# Side-chain requirements of a minibinder against a Pseudomonas transposase

The target is an IS66 family transposase protein from Pseudomonas.

Target sequence, possibly a single domain: MAHARRKFVDAQKVQPKGKTGRADIAPTKINKLYGIERELKGVSDEQRFMDRQEKSLPILAQLKSWLEKTQSQVTPQSVLGKAVNYLASNWSRLERYVEATA

Starting minibinder: SPRENVRRAERTVSRALSRQQRALRAGESPEAIFEANLPLLRAVINLVEPLRPLRESEAREASQ

Folding the sequences together gives this model.
């Protein structure tokens, strides 16, 4: 099924189909982001910028893809829909930390 | 119970959303915004993922 290849090309590393019962899902990706930040404690600003680009940004792209899929599947007026829309609308702000220059 | 778990998760999402909207209005640094957003994203995921198999089944049938 060539269904959402465009999204997956943009997100890279996201599975080619929707949620399919994989155990390694969005919560695991959040834990990876926290782990990367722990490894970057005490490194130079240049190293932090480079590592965030190489390691964190692909994970953030996968989470964005997950969020966009979820956004199409939720009722906008629900608590879940409001939170998903808020996150999607502010995703670029959430990502700005990878571009931060101390 | 499953219904109680869903209601608890919804309350967690609502509180995290309110906290986030206040943080954005306060003009926090990019790192602070990131740190404040992850609890909200985690709460959203914890609410969605138990329901996703059912929603995907419904979407598949609706698209036939």
């Amino acid at each position: 099924m060539a269904h959402a290849r465009r999204k997956f090309v943009d997100a890279q590393k996201v599975q080619p189909k929707g949620k399919t019962g994989r155990a390694d899902i969005a919560p695991t990706k959040i834990n990876k982001l926290y782990g990367i930040e722990r490894e970057l404690k005490g490194v130079s600003d240049e190293q932090r910028f480079m590592d965030r680009q190489e390691k964190s940004l692909p994970i953030l792209a996968q989470l964005k893809s997950w969020l966009e899929k979820t956004q199409s599947q939720v009722t906008p007026q629900s608590v879940l829909g409001k939170a998903v829309n808020y996150l999607a609308s502010n995703w670029s702000r959430l990502e700005r930390y990878v571009e931060a220059t101390a | 119970s499953p219904r109680e778990n869903v209601r608890r998760a919804e309350r967690t999402v609502s509180r995290a959303l309110s906290r986030q909207q206040r943080a954005l209005r306060a003009g926090e640094s990019p790192e602070a915004i990131f740190e404040a957003n992850l609890p909200l994203l985690r709460a959203v995921i914890n609410l969605v993922e138990p329901l996703r198999p059912l929603r995907e089944s419904e979407a598949r049938e609706a698209s036939q």

All structures, and all judgments of whether an edit strengthens, weakens or preserves binding, are computed rather than measured.

## The contact face of helix 2

The first variant, L38R/L41E/L47R, replaces three leucines on the binder's second helix. L38 rests on target Y34, L41 sits among target I30, L63, L87 and W91, and L47 meets target L80. The change seems to hurt predicted binding severely. No reliable pose emerges, plausibly because charges are costly to bury against nonpolar groups, although the edits cannot be judged separately. The starting design remains the current lead.

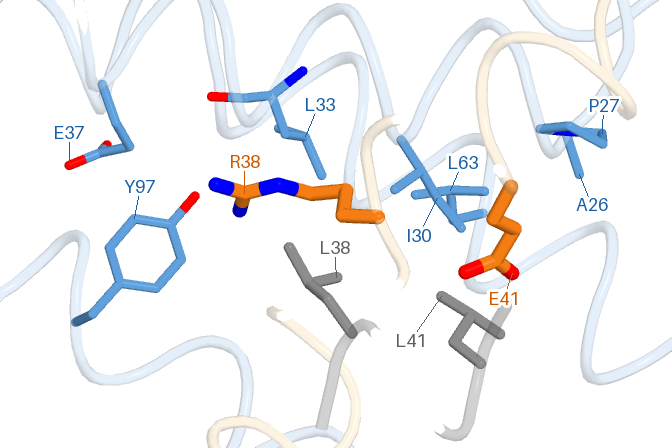
L41E and L38R laid onto the earlier pose, with old side chains gray, new ones orange and target residues, including I30, L33 and L63, blue. The close-ups each come from a single predicted structure, whose polar contacts are dashed; the text goes by what most predictions agree on, which may be fewer bonds.

E31K reverses the charge of a helix 2 glutamate that forms a salt bridge with target R52. By prediction, this is probably a neutral change, and it is not kept. The lysine lies near the like-charged target R52 but pairs with target E37, so repulsion and attraction may roughly cancel.

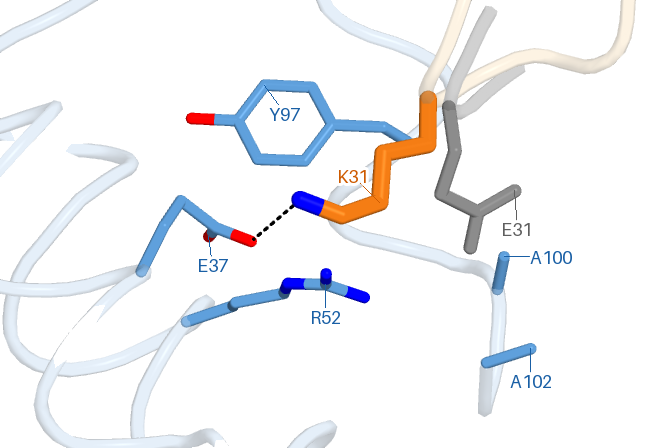
E31K beside target E37, R52 and Y97.

R52N alters the binder's own R52, which hydrogen-bonds to target Q73 near the positive target K69. When it is introduced, the modelled complex is about as tight as before, and the current lead stands. The asparagine finds no lasting partner, and binder E49 and R55 lose hydrogen bonds. These bonds may be worth little, or reduced repulsion may offset their loss.

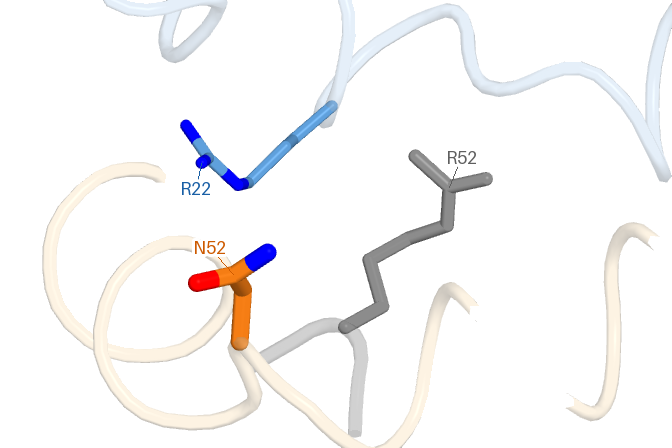
R52N near target R22, with the old binder laid onto the new pose.

E31T/V44W/L47T combines edits along helix 2, where E31 pairs with target R52, V44 lies against target W66, L80 and L87, and L47 touches target L80. The change seems to hurt predicted binding and is discarded. The pose is uncertain, but tryptophan may crowd the space that valine fills, and threonine offers less nonpolar surface than leucine.

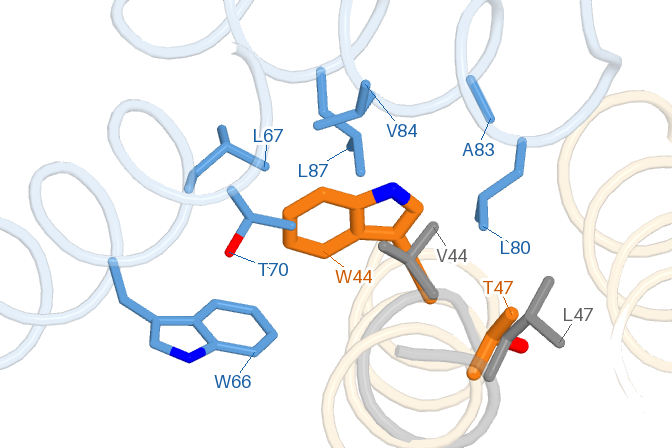
V44W and L47T with target W66, L80 and L87.

E35F places an aromatic ring at a helix 2 position where glutamate has no persistent target contact. The result is predicted to be a better binder and becomes the current lead. F35 lies against target Y34, E37 and Y97, while neighbouring binder F34 gains contacts with target L60 and W91. The ring probably extends the buried surface enough to outweigh some contacts lost by helix 1.

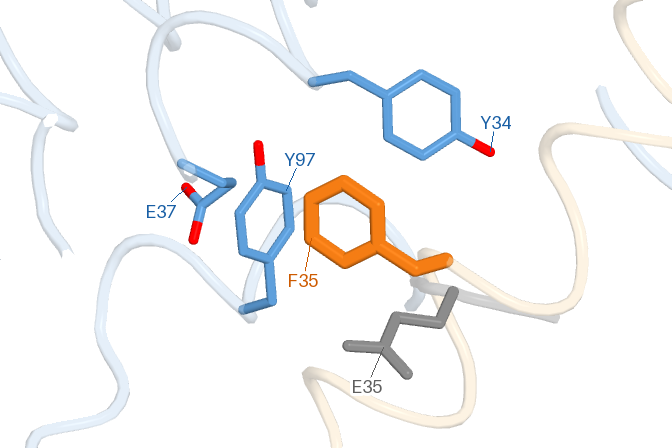
E35F with target Y34, E37 and Y97.

E31G/F34W/R52Y follows on this background. Binder E31 contacts target R52 and Y97, F34 nestles among target L33, L60, W91, L94 and Y97, and binder R52 reaches target K69, T70 and Q73. With these edits, computed binding is essentially no different, and they are not retained. The pose shifts, with W34 keeping the same partners, G31 only grazing target Y97, and Y52 adding target W66. The pocket at position 34 apparently accommodates a larger ring.

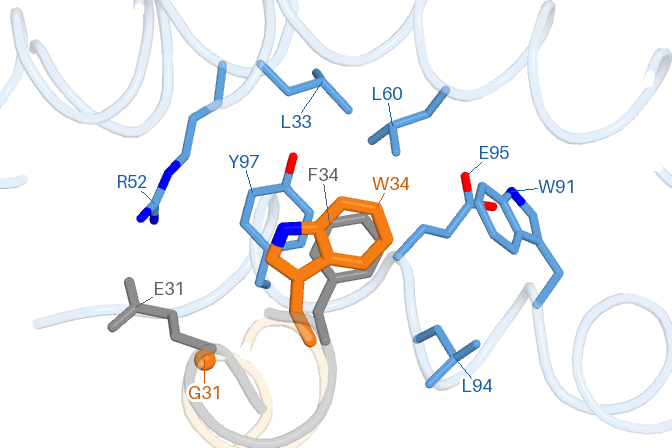
F34W and E31G with target R52, L60, W91 and Y97.

## Helix 1 and the adjoining pockets

L24M changes a helix 1 leucine that leans on target Y86. The change seems to do nothing to predicted binding and is set aside. Methionine only brushes target Y86 and N90, suggesting that close packing here contributes little.

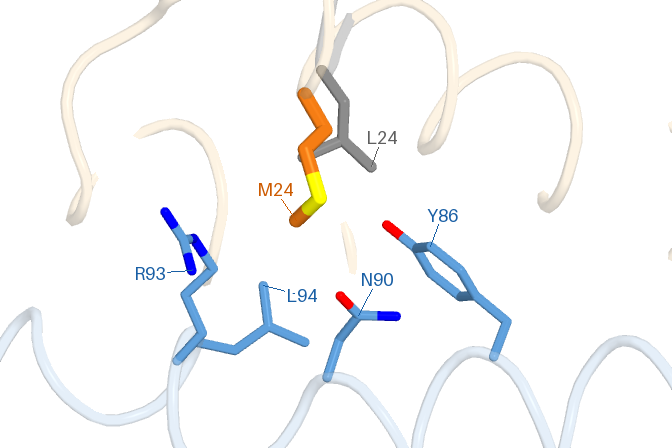
L24M near target Y86, N90 and R93.

P30L/F34V/I45L/V48T spans helix 2. P30 touches target Y97, F34 fills the pocket around target L60 and W91, I45 meets target A26, P27 and W66, and V48 meets target W66, T70 and L80. The prediction is a far worse binder, and the current lead stays. The variant cannot be placed with confidence. Valine may underfill the pocket at position 34, though any of the other edits could contribute.

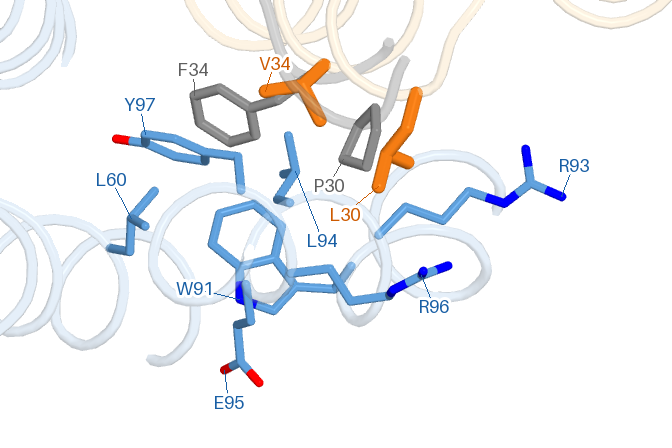
F34V and P30L with target L60, W91, L94 and Y97.

S14Y enlarges a helix 1 serine that scarcely reaches target V79. When it is introduced, the modelled complex is about as stable as before, so serine stays. The tyrosine does settle against target V79, but perhaps buries too little surface to matter.

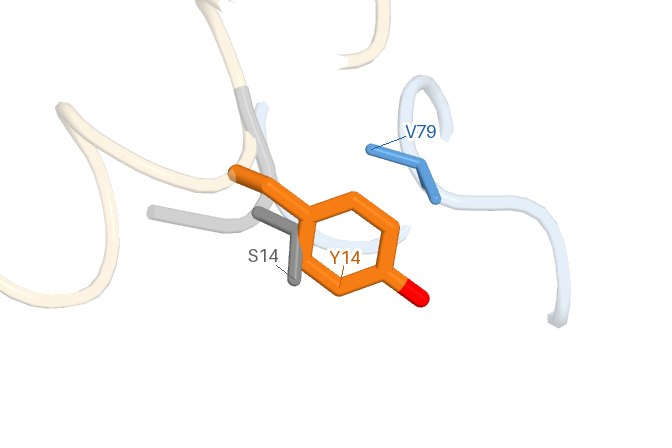
S14Y beside target V79.

V13L lengthens the adjacent binder residue, which already contacts target V79. The change seems to leave predicted affinity where it was and is not adopted. Leucine reaches target L80 as well, again suggesting that extra contact at this edge brings little return.

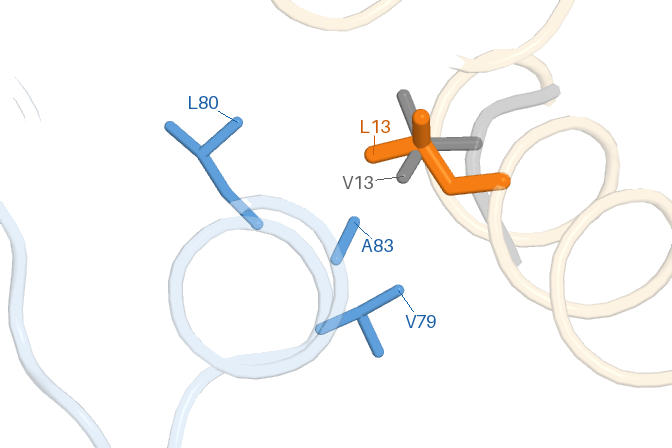
V13L with target V79, L80 and A83.

L17V/F34Y/R42L/E56F involves both helices. L17 rests on target Y86, F34 occupies its nonpolar pocket, R42 touches target I30 and hydrogen-bonds to target N31, and E56 skims target K69. This is probably a worse binder, according to the prediction, and is dropped. V17 contacts target A83 and Y86, L42 target P27, and F56 target Q73, while Y34 leaves most pocket partners to lie against target E37, Y97 and V98. A hydroxyl may suit that pocket poorly, but the lost R42 hydrogen bond is another candidate.

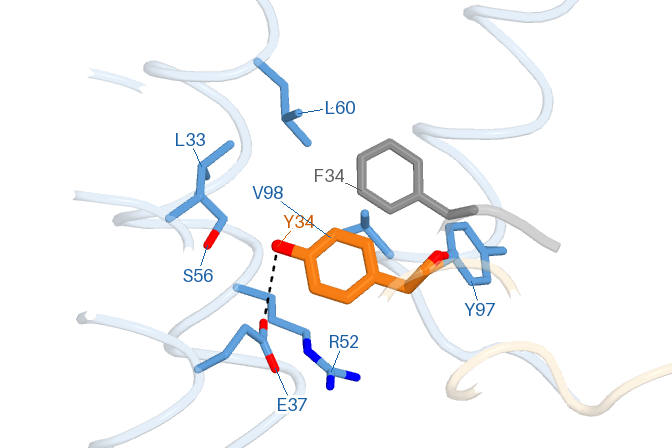
F34Y with target E37, L60, Y97 and V98.

L17S/E31I/L40V edits two binder leucines that touch target Y86, with L40 also on target L87, and the glutamate paired with target R52. When these edits are introduced, the predicted complex is weaker, and none is kept. S17 loses contact, V40 holds only target L87, and I31 meets target E37 and Y97. Because other variants tolerate losing the salt bridge, thinner packing around target Y86 is the likelier cause.

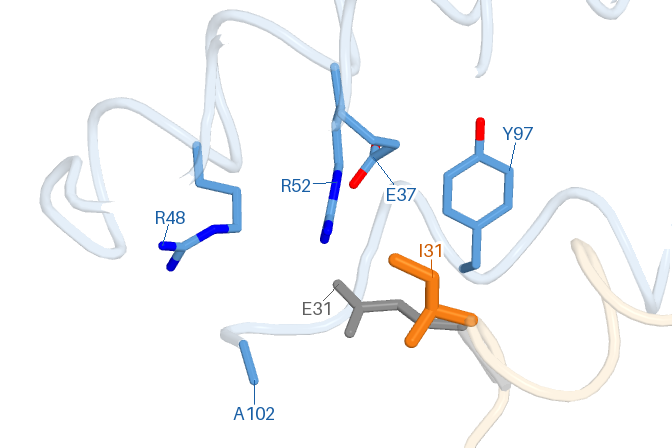
E31I with target E37, R52 and Y97.

S14N returns to the binder serine at the fringe of target V79. The change seems to have no effect on computed binding, and the current lead stands. Asparagine makes no stable contact, and the similar results with serine, tyrosine and asparagine suggest a permissive position.

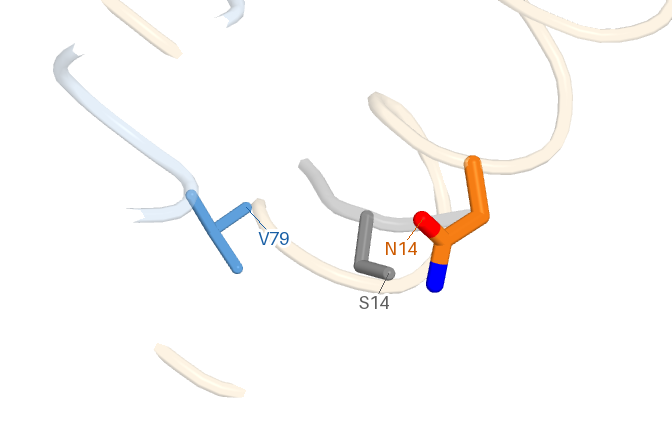
S14N beside target V79.

## The surfaces around target W66 and Y86

E31Q/L38I/L47R/V48Q again alters helix 2. E31 contacts target R52 and Y97, L38 target I30 and Y34, L47 target L80, and V48 target W66, T70 and L80. The variant is expected to be a worse binder and is not carried forward. No dependable pose is found. Polar side chains at positions 47 and 48 plausibly mismatch the nonpolar surface of target W66 and L80.

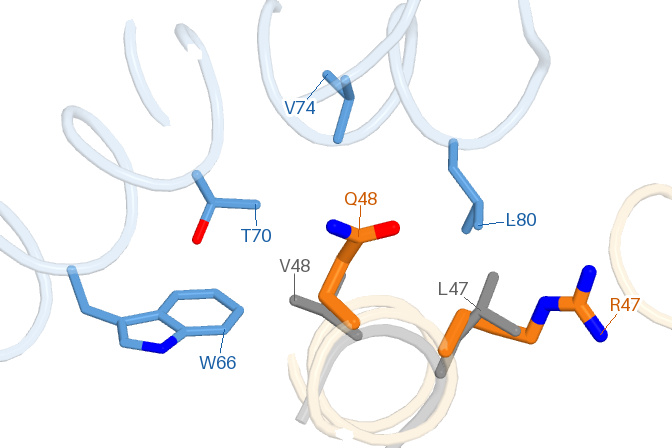
V48Q and L47R with target W66, T70 and L80.

E31L/I45Y/R55V replaces the binder glutamate paired with target R52, the isoleucine on target A26, P27 and W66, and an arginine that grazes target Q73 and V74. With these edits, the modelled complex is about equally tight, and the current lead is retained. In a shifted pose, L31 touches target Y97, Y45 keeps the isoleucine's partners, and V55 reaches target F8. Position 45 apparently has room for a ring.

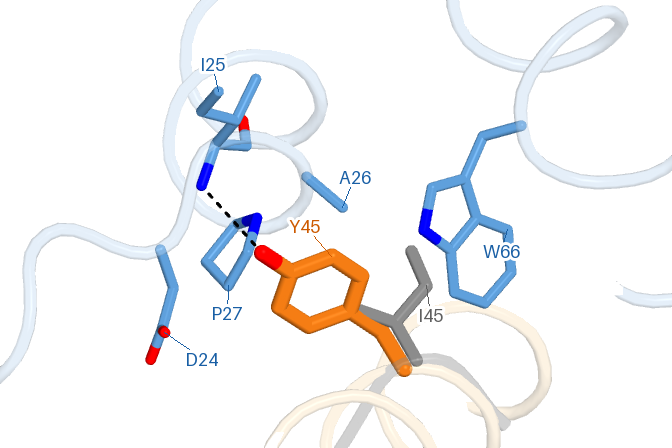
I45Y with target A26, P27 and W66, the old binder laid onto the new pose.

V48L/R52E/Q64I edits the later part of helix 2 and the terminal loop. V48 contacts target W66, T70 and L80, binder R52 hydrogen-bonds to target T70 and Q73 beside target K69, and Q64 has no regular partner. The change seems to help predicted binding greatly, and this variant becomes the current lead. L48 lies against target R22, W66 and L80, E52 also meets target R22, and I64 stays free of the target. Fuller packing and an acidic residue in a basic neighbourhood may contribute, but no edit is tested alone.

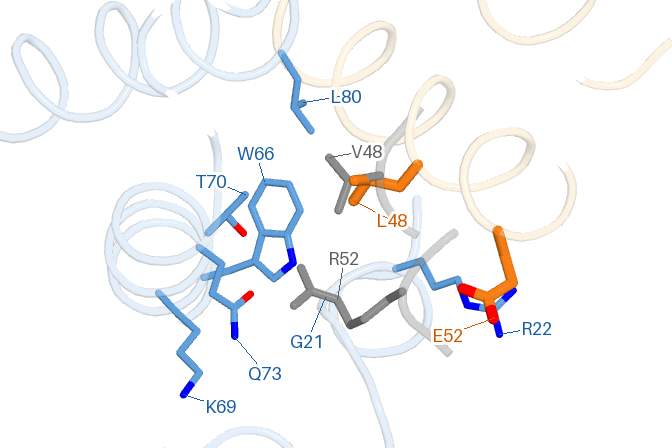
V48L and R52E with target R22, W66, K69 and L80.

P2A/Q20A/E52R changes the noncontacting P2 and the Q20 that touches target Y86, both in helix 1, along with the glutamate on target R22. The prediction is a worse binder, so the edits are dropped. The pose shifts, and A20 keeps target Y86 and adds a backbone hydrogen bond to it, while binder A2 and R52 have no consistent contacts. Losing the contact with target R22 could matter in this setting, but cannot be separated from the helix 1 edits.

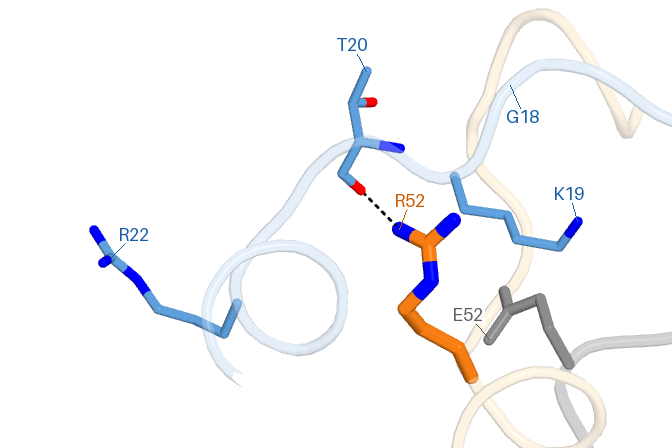
E52R near target K19, T20 and R22.

V13F/F35S/L47R affects binder V13 on target V79, F35 on target L33, Y34, E37 and Y97, and L47 on target L80. When it is introduced, the computed complex is far weaker, and the current lead stays. No trustworthy pose results. Serine presumably forfeits the benefit of the F35 ring, and arginine again puts a charge at a nonpolar contact.

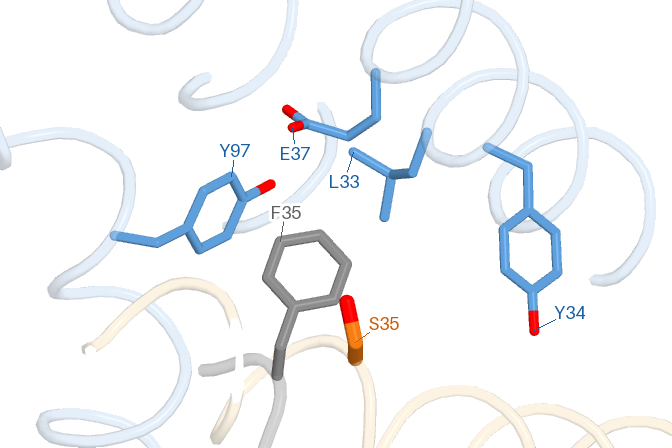
F35S with target L33, Y34, E37 and Y97.

Q20P/L48V/E52R/P53A restores two starting residues, adds a proline to helix 1 and removes one from helix 2. Beforehand, Q20 touches target Y86, L48 target R22, W66 and L80, and E52 target R22, while P53 has no settled contact. The change seems to help predicted binding, and all four edits are kept. P20 stays on target Y86, V48 retains only target W66, and binder R52 and A53 lack lasting partners. Elsewhere, binder L24 gains target N90 and R93, and N37 hydrogen-bonds to target Y86. The edited residues' contacts do not explain the gain. Since proline constrains the backbone, the helices may seat differently, in a way that makes the contacts with target R22 dispensable.

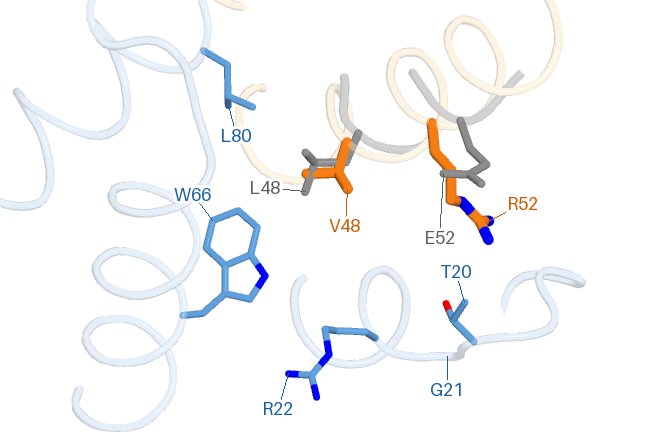
L48V and E52R with target R22, W66 and L80.

## The interface as a whole

This last variant is the best overall and is predicted to bind far better than the starting design, from which it differs by Q20P/E35F/P53A/Q64I.

Final sequence: SPRENVRRAERTVSRALSRPQRALRAGESPEAIFFANLPLLRAVINLVEPLRALRESEAREASI

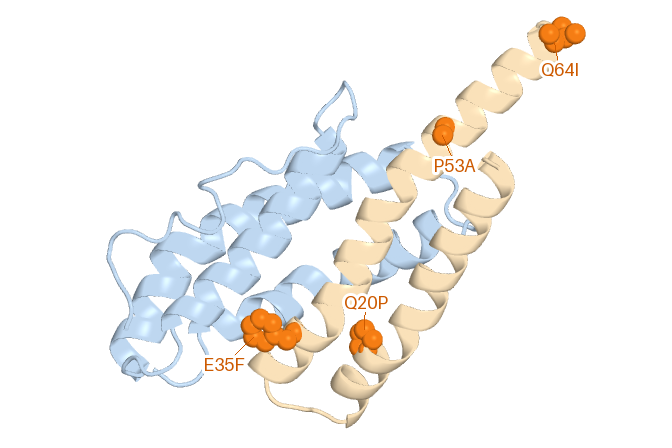
The final complex, with the target pale blue, the binder pale orange and side chains that differ from the start as orange spheres.

The predictions favor a largely nonpolar face on helix 2. Binder L38, L40, L41, V44, I45, L47 and V48 cover the target surface formed by I30, Y34, W66, L80, L87 and their neighbours. Position 34 suits phenylalanine or tryptophan, whereas valine and tyrosine appear only in combinations predicted to bind less well. Phenylalanine at position 35 is the only single edit with a predicted gain. Around target Y86, the models favor keeping leucines at binder positions 17 and 40, and binder N37 and R42 supply hydrogen bonds to target Y86 and N31, respectively.

Binder positions 13, 14, 24 and 31 tolerate substitution. Position 48 accepts valine or leucine, and the preferred charge at position 52 appears to depend on the accompanying edits. Proline at 20 and alanine at 53 are supported only as part of a combination, as is isoleucine at 64.

The predictions argue against shrinking the aromatic residues at 34 and 35, and against charged or polar side chains on the nonpolar face, although this evidence comes from combined edits. The most consistent warning concerns binder L47, since every variant that makes it polar or charged is predicted to bind more weakly and lacks a reliable pose.